Engineer: The target is Chromosome 7 open reading frame 50 from Sauria, possibly just one domain: MREAGIIVKKEESKKPSASELALEYLTSWSEKPKKWKFQKTRQTWLLLHMYDKDKVPDQHFCILLDYLEGLKGSARDVTVQKAEALMKECDSSEPEDSSLLEKSERIRKVLQLLS

The starting nanobody is: EVQLVESGGGLVQPGGSLTLSCAASGFPFTAARMAWYRQAPGKKRELVAGIGALGGTDYDDSVKGRFTISRDNAKNSVYLQMNSLRAEDTAVYYCARVIHGTDGSYSVVWGQGTLVTVSS

Predicted structure:
Amino acid sequence: MREAGIIVKKEESKKPSASELALEYLTSWSEKPKKWKFQKTRQTWLLLHMYDKDKVPDQHFCILLDYLEGLKGSARDVTVQKAEALMKECDSSEPEDSSLLEKSERIRKVLQLLS
Amino acid sequence: EVQLVESGGGLVQPGGSLTLSCAASGFPFTAARMAWYRQAPGKKRELVAGIGALGGTDYDDSVKGRFTISRDNAKNSVYLQMNSLRAEDTAVYYCARVIHGTDGSYSVVWGQGTLVTVSS
Repeated sequence: MREAGIIVKKEESKKPSASELALEYLTSWSEKPKKWKFQKTRQTWLLLHMYDKDKVPDQHFCILLDYLEGLKGSARDVTVQKAEALMKECDSSEPEDSSLLEKSERIRKVLQLLS
Repeated sequence: EVQLVESGGGLVQPGGSLTLSCAASGFPFTAARMAWYRQAPGKKRELVAGIGALGGTDYDDSVKGRFTISRDNAKNSVYLQMNSLRAEDTAVYYCARVIHGTDGSYSVVWGQGTLVTVSS
């Protein structure tokens, strides 16, 4: 955790966060496809944060892998290229933190799916 | 390789019941959206019921209240409970894995189908 500040609870939490909107976008894709619509902002958030278990829990990551299988065009290619770069960074280090090991495992799964 | 194997079809009288089963393998079943489709003679294959990874269900209007889709993630299986069967339910029923594309398209992997005949 980069910050150890005191957090004051406010009624502002009634407004859905970017993470809540993106995770709902993903689950509605699976659960209610008739009502689902593509939203680039939500897809971008998911692709940016999918390797972080605190932001994208394991259950959502599993659904996201199924979603990624349907990616087409440049979004798919860019996702593969970024995952390859991140894997190189992980391979060049000796992480002792379990969160870094979990990140690299997710990167491997994405590469196995899309490559 | 993806495999979807349906079972449980047969001949049944109007008003009767039947349970279809689908055994799935070759893909991450627990994360997948699954569905049952049917195709009557001379008609297009149509969606009957779908079930999302988290268990949310949807149904064609013609089967609501009579059919129930369910899944068992421990057995990698999908079921269709069909009650109050009618002659118009006669069709080949297909288990399917459905992937919706981001552009409104979708792709479907089909099973081989199981015949359900509703007749006196």

Where do they meet?

Analyst: The site is mostly helical, covering parts of target T27 to F38 and Q59 to E69. All three binding loops, CDR1 to CDR3, touch it. Numbering is sequential along each chain, with no antibody scheme. The structures and binding effects are all computed, not measured.

Engineer: Binder L54 in CDR2 rests against target T27, E31, Q59 and I63, and its backbone hydrogen-bonds to E31. Is binding lost with L to V at position 54?

Analyst: Yes, predicted binding falls sharply, and no reliable pose emerges. Valine is shorter and branches near the backbone, so it probably cannot span the same patch.

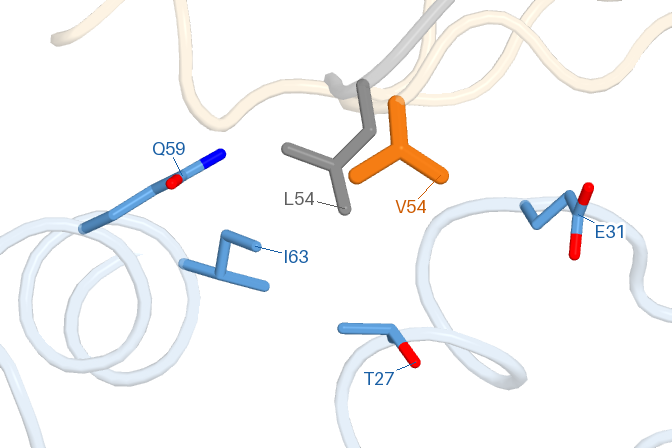
L to V at position 54 beside target T27, E31, Q59 and I63, with the old side chain gray, the new orange and target residues blue. Here and below, any dashes link polar atoms that lie close in one sampled model; the text counts only contacts that most of the models share.

Engineer: Binder T102 in CDR3 touches target F38 and Y67. What does T to W at position 102, together with L to K at position 54, do to affinity?

Analyst: It greatly reduces predicted affinity and leaves the pose uncertain. Lysine's charge may not suit the leucine's place, or tryptophan may be too bulky; this mutant cannot separate them.

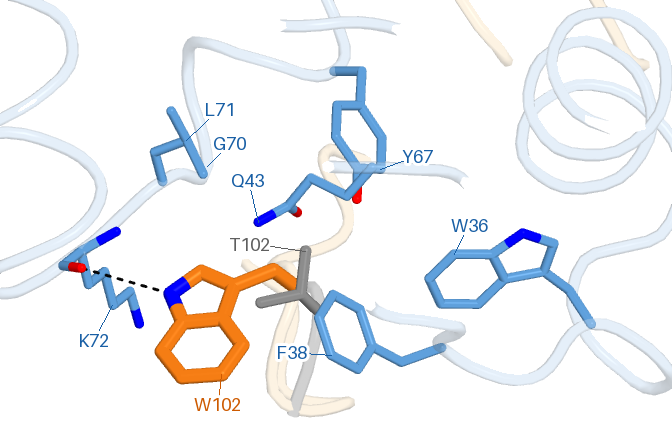
T to W at position 102, with target residues including W36, F38 and Y67.

Engineer: Binder G56 in CDR2 makes a backbone hydrogen bond to target E31. Binder H100 in CDR3 makes one to target W29 and lies against W29 and P33. Does G to I at position 56 with H to F at position 100 improve on the best design so far?

Analyst: No, modelled binding is far weaker, with no dependable pose. Replacing glycine may distort CDR2 beside target E31, though the phenylalanine could also be responsible.

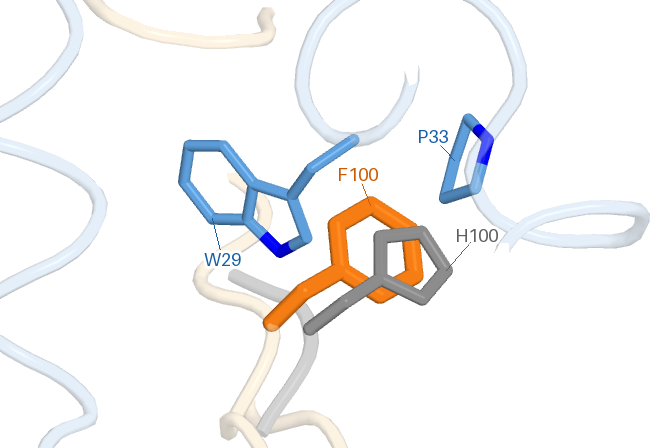
H to F at position 100, with target W29 and P33.

Engineer: Take those CDR3 contacts again, with target W29 and P33 and with F38 and Y67. Is the binder worse after H to R at position 100 and T to G at position 102?

Analyst: No, it is predicted to bind about the same, and neither change is kept. Binder R100 lies against target W29 and hydrogen-bonds to its backbone, while binder G102 only grazes target F38, Q43 and G70. Both changes may be tolerated, or their effects may cancel.

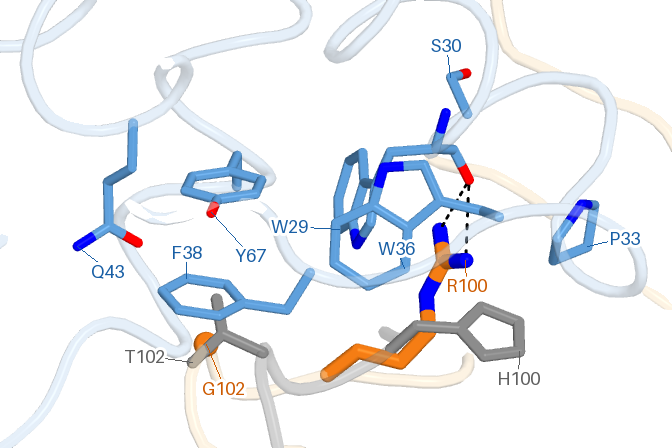
H to R at position 100 and T to G at position 102, with target residues including W29, P33, F38 and Y67.

Engineer: Binder R97 in CDR3 forms salt bridges with target D66 and E69. Is R to T at position 97 a gain-of-affinity change?

Analyst: No, computed affinity drops steeply, and the binder cannot be placed with confidence. Short, neutral threonine probably lacks both the reach and the charge this acidic pair needs.

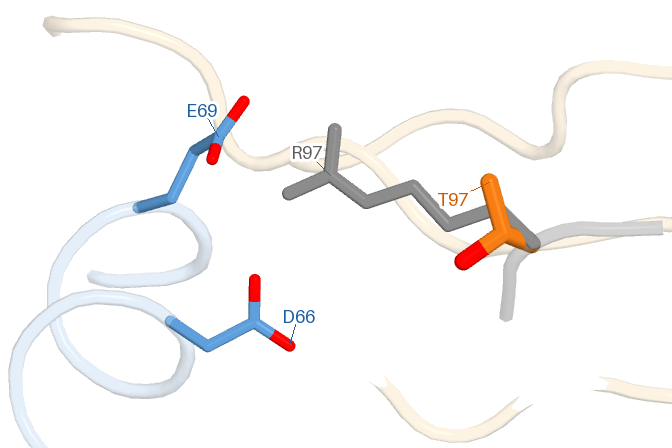
R to T at position 97, laid onto the earlier design's pose, with target D66 and E69.

Engineer: Back to binder G56, on target E31, and binder H100, on target W29 and P33. Would dropping G to N at position 56 with H to L at position 100 mean missing a better binder?

Analyst: No, drop it; predicted binding is much worse, with no settled pose. Both mutants that replace binder G56 fare badly, which suggests glycine matters there, but each also alters position 100.

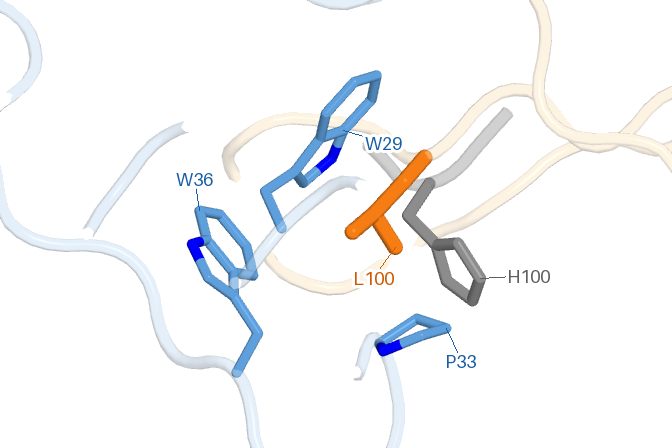
H to L at position 100, with target W29, P33 and W36.

Engineer: Binder A53 in CDR2 touches target I63, and its backbone hydrogen-bonds to target S30 and E31. Is binding lost with A to P at position 53?

Analyst: No, predicted binding improves, making this the best design so far. Binder P53 gives up those hydrogen bonds but nestles against target S30 and I63, and binder A31 now reaches I63 too. The ring probably adds nonpolar contact while stiffening the loop.

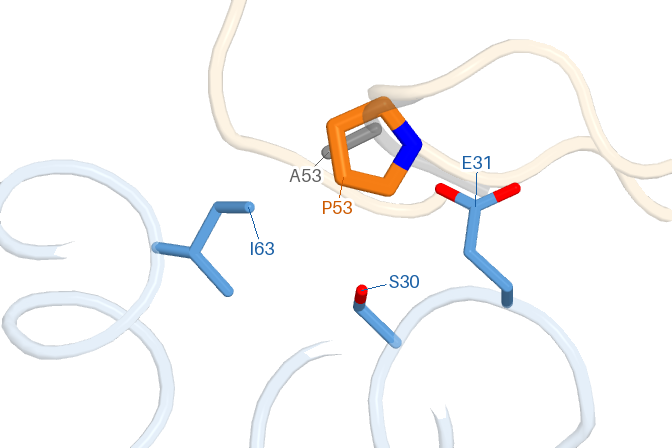
A to P at position 53, with target S30, E31 and I63.

Engineer: Binder A31 in CDR1 now touches target C62 and I63. What does A to P at position 31 do to affinity?

Analyst: It raises predicted affinity and is carried forward. The proline has the same partners, so the contacts alone don't explain the gain. It may fit more snugly or hold CDR1 in its bound shape.

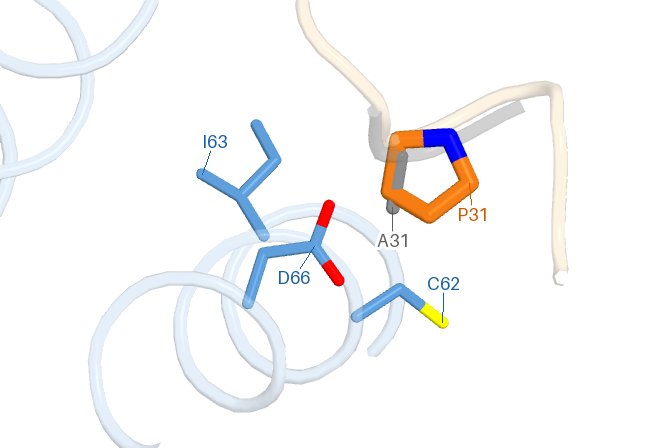
A to P at position 31, with target C62, I63 and D66.

Engineer: Binder G52 in CDR2 only brushes target S30 and E31. Does G to V at position 52 improve on the best design so far?

Analyst: No, modelled binding declines sharply, and the pose shifts. Binder V52 just grazes target S30, and binder P31 leaves target C62 and I63 for L65. Binder R33 trades its hydrogen bond to target S30 for a salt bridge with D66, and binder P28 meets target Q112. There seems to be no room for a side chain here in the original pose.

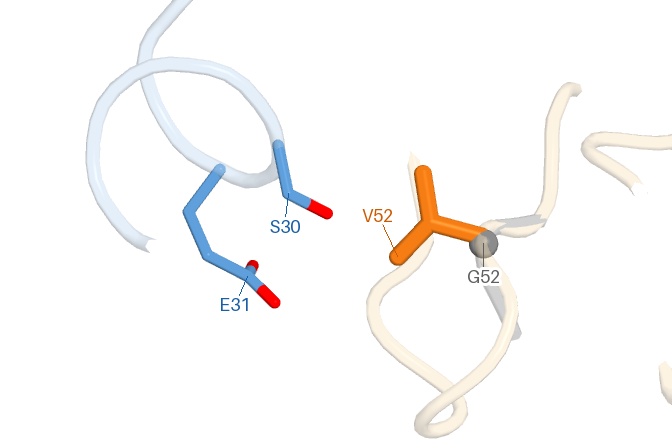
G to V at position 52, with the old binder laid onto the new pose, beside target S30 and E31.

Engineer: Binder P28 in CDR1 has no consistent target contact, while binder H100 still sits on target W29 and P33. Is the binder worse after P to T at position 28 and H to P at position 100?

Analyst: No, it is predicted to bind better, and both changes are kept. Binder P100 preserves that packing and the backbone hydrogen bond to target W29. Binder I99, T102 and Y106 gain contacts with target W29, W36 and P33, respectively. Proline may settle CDR3 against the target, but neither change is tested alone.

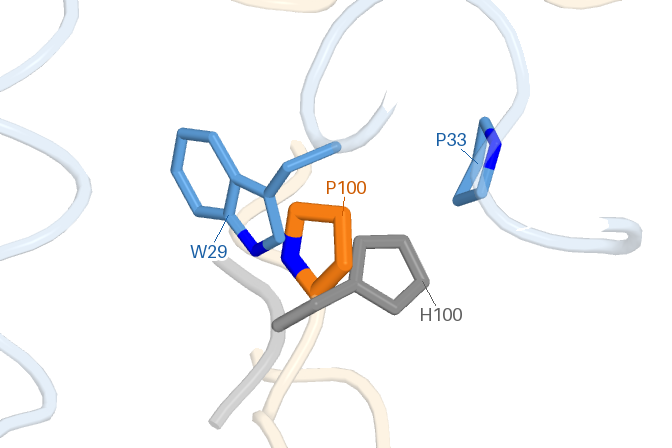
H to P at position 100, with target W29 and P33.

Engineer: Returning to binder G52 and its light contact with target S30 and E31, is G to R at position 52 a gain-of-affinity change?

Analyst: No, expected affinity is far lower, with no trustworthy pose. Arginine could in principle pair with target E31, but crowding probably outweighs any attraction.

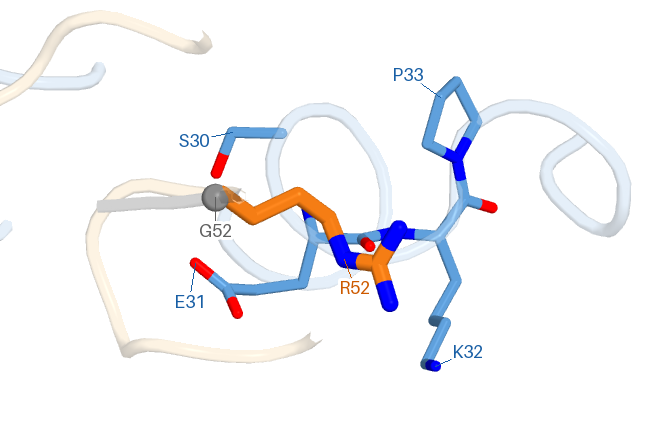
G to R at position 52, laid onto the earlier design's pose, with target S30, E31, K32 and P33.

Engineer: Binder G55, like G52 in the same loop, now only skims target E31. Would skipping G to N at position 52 with G to F at position 55 mean missing a better binder?

Analyst: No, predicted binding falls heavily, and the pose is unresolved. Crowding at binder position 52 could be enough to explain it, so the phenylalanine's own effect is unknown.

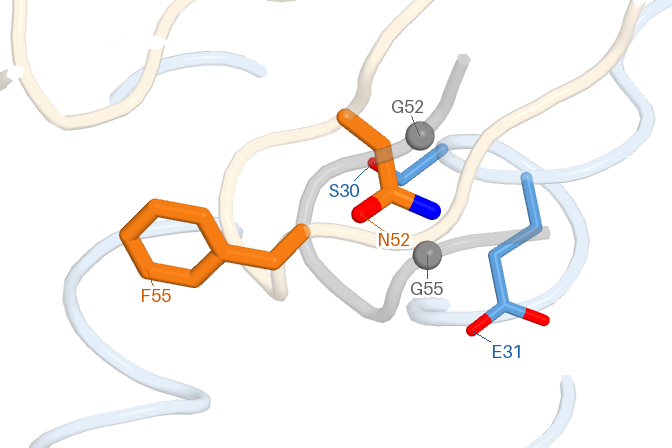
G to N at position 52 and G to F at position 55, with target S30 and E31.

Engineer: Binder Y106 in CDR3 leans on target P33. Is binding lost with Y to R at position 106?

Analyst: No, predicted binding is preserved, though the tyrosine stays in the design. Arginine finds no lasting target contact, which suggests the tyrosine's contribution is small.

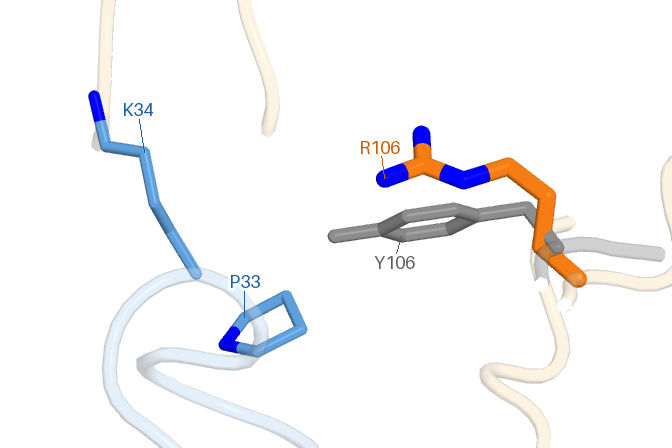
Y to R at position 106, with target P33 and K34.

Engineer: At that same contact with target P33, what does Y to V at position 106 do to affinity?

Analyst: It leaves computed affinity about the same and isn't adopted. Valine makes no stable contact either, so this position is probably peripheral.

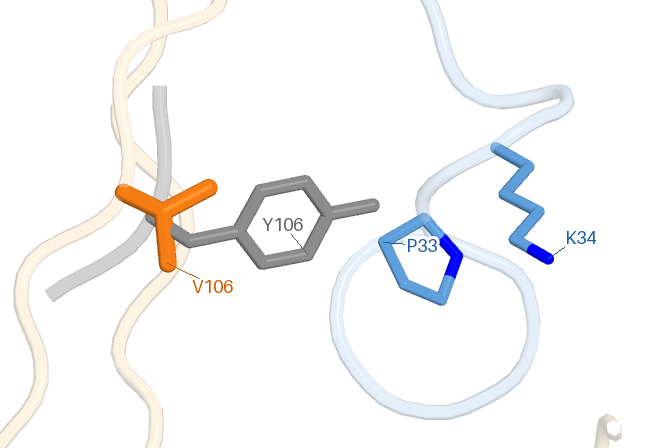
Y to V at position 106, with target P33 and K34.

Engineer: Binder A32 in CDR1 scarcely reaches target D66. Does A to K at position 32 improve on the best design so far?

Analyst: No, predicted binding is far worse. The lysine presses against target D66 and forms a salt bridge with it, and binder L54 picks up target I63. However, binder P31 loses target C62 and I63, and binder Y106 loses target P33. Fitting the long side chain probably costs more packing than the charge pair repays.

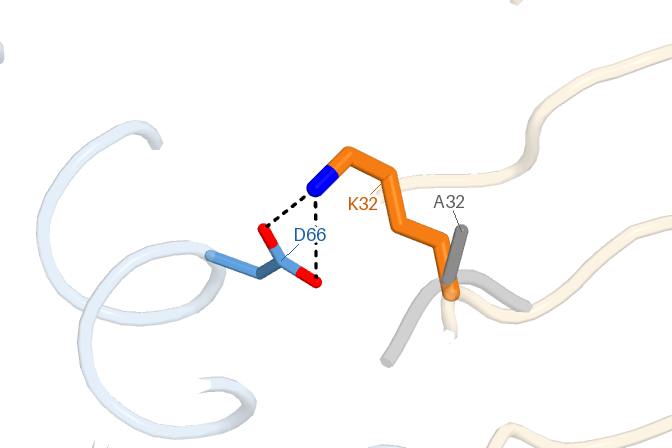
A to K at position 32, with target D66.

Engineer: Binder P31 sits against target C62 and I63. Is the binder worse after P to Y at position 31?

Analyst: Yes, it is predicted to bind worse. Tyrosine keeps both partners and adds target Q59, so the contacts don't explain the decline. Since proline also beats alanine here, its backbone constraint may be what matters.

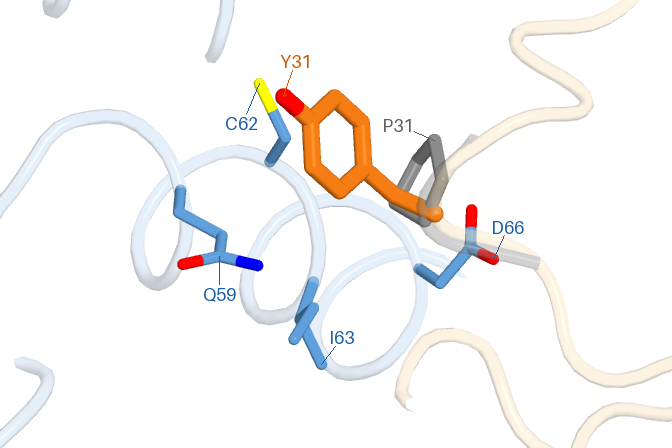
P to Y at position 31, with target Q59, C62, I63 and D66.

Engineer: Binder G52 brushes target S30 and E31, and binder T102 lies against target W36, F38 and Y67. Is G to S at position 52 with T to I at position 102 a gain in affinity?

Analyst: No, predicted affinity is greatly reduced. Binder I102 keeps the same aromatic partners, and binder S52 touches and hydrogen-bonds to target E31. But binder G56 loses its backbone bond to that glutamate, while binder L54 and I99 lose target T27 and W29, respectively. Even serine may crowd CDR2, although the isoleucine could share the blame.

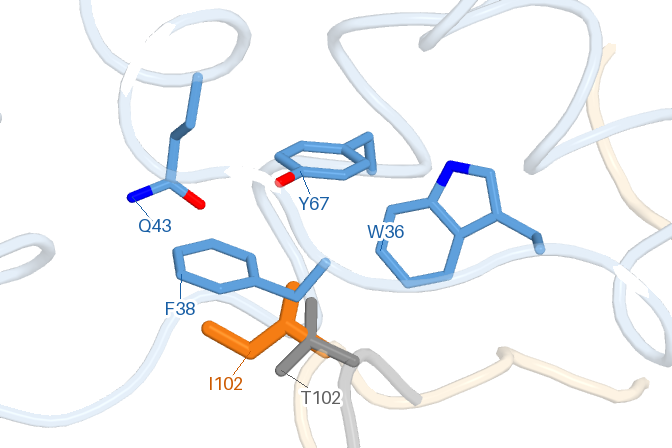
T to I at position 102, with target W36, F38, Q43 and Y67.

Engineer: Which design is best overall?

Analyst: The one combining P to T at position 28, A to P at positions 31 and 53, and H to P at position 100. It has a confidently modelled interface and is predicted to bind far better than the start. Its sequence is: EVQLVESGGGLVQPGGSLTLSCAASGFTFTPARMAWYRQAPGKKRELVAGIGPLGGTDYDDSVKGRFTISRDNAKNSVYLQMNSLRAEDTAVYYCARVIPGTDGSYSVVWGQGTLVTVSS

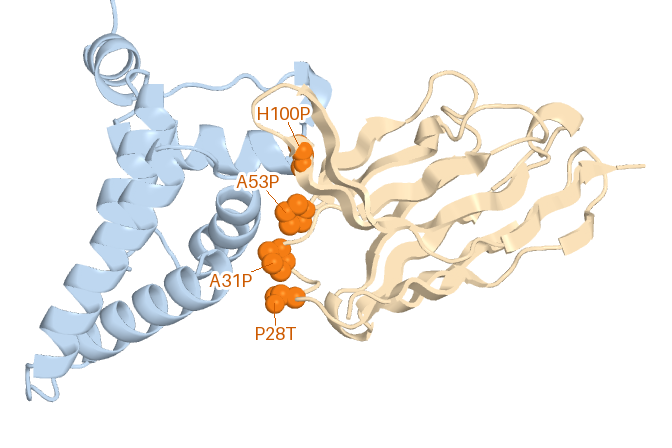
The whole final complex, with the target pale blue, the binder pale orange and side chains that differ from the start as orange spheres.

Engineer: What does this target want from a binder?

Analyst: The predictions favor compact, rigid residues against its helices: binder P31 on target C62 and I63, and binder P53 on target S30 and I63. Binder P100 on target W29 and P33 fits that theme, though its gain comes paired with binder T28. They also favor a long, positive side chain at binder position 97 for target D66 and E69, and leucine's reach at binder position 54 for target T27 and E31. Glycine is preferred at binder position 52, and probably at 56, where the backbone bonds to target E31.

Binder T102 meets the target's aromatic patch, but its best side chain is unsettled, and binder position 106 is tolerant. The predictions argue against tyrosine at binder position 31 and added bulk at 32 or 52, where a new salt bridge or hydrogen bond can come at the expense of the surrounding fit.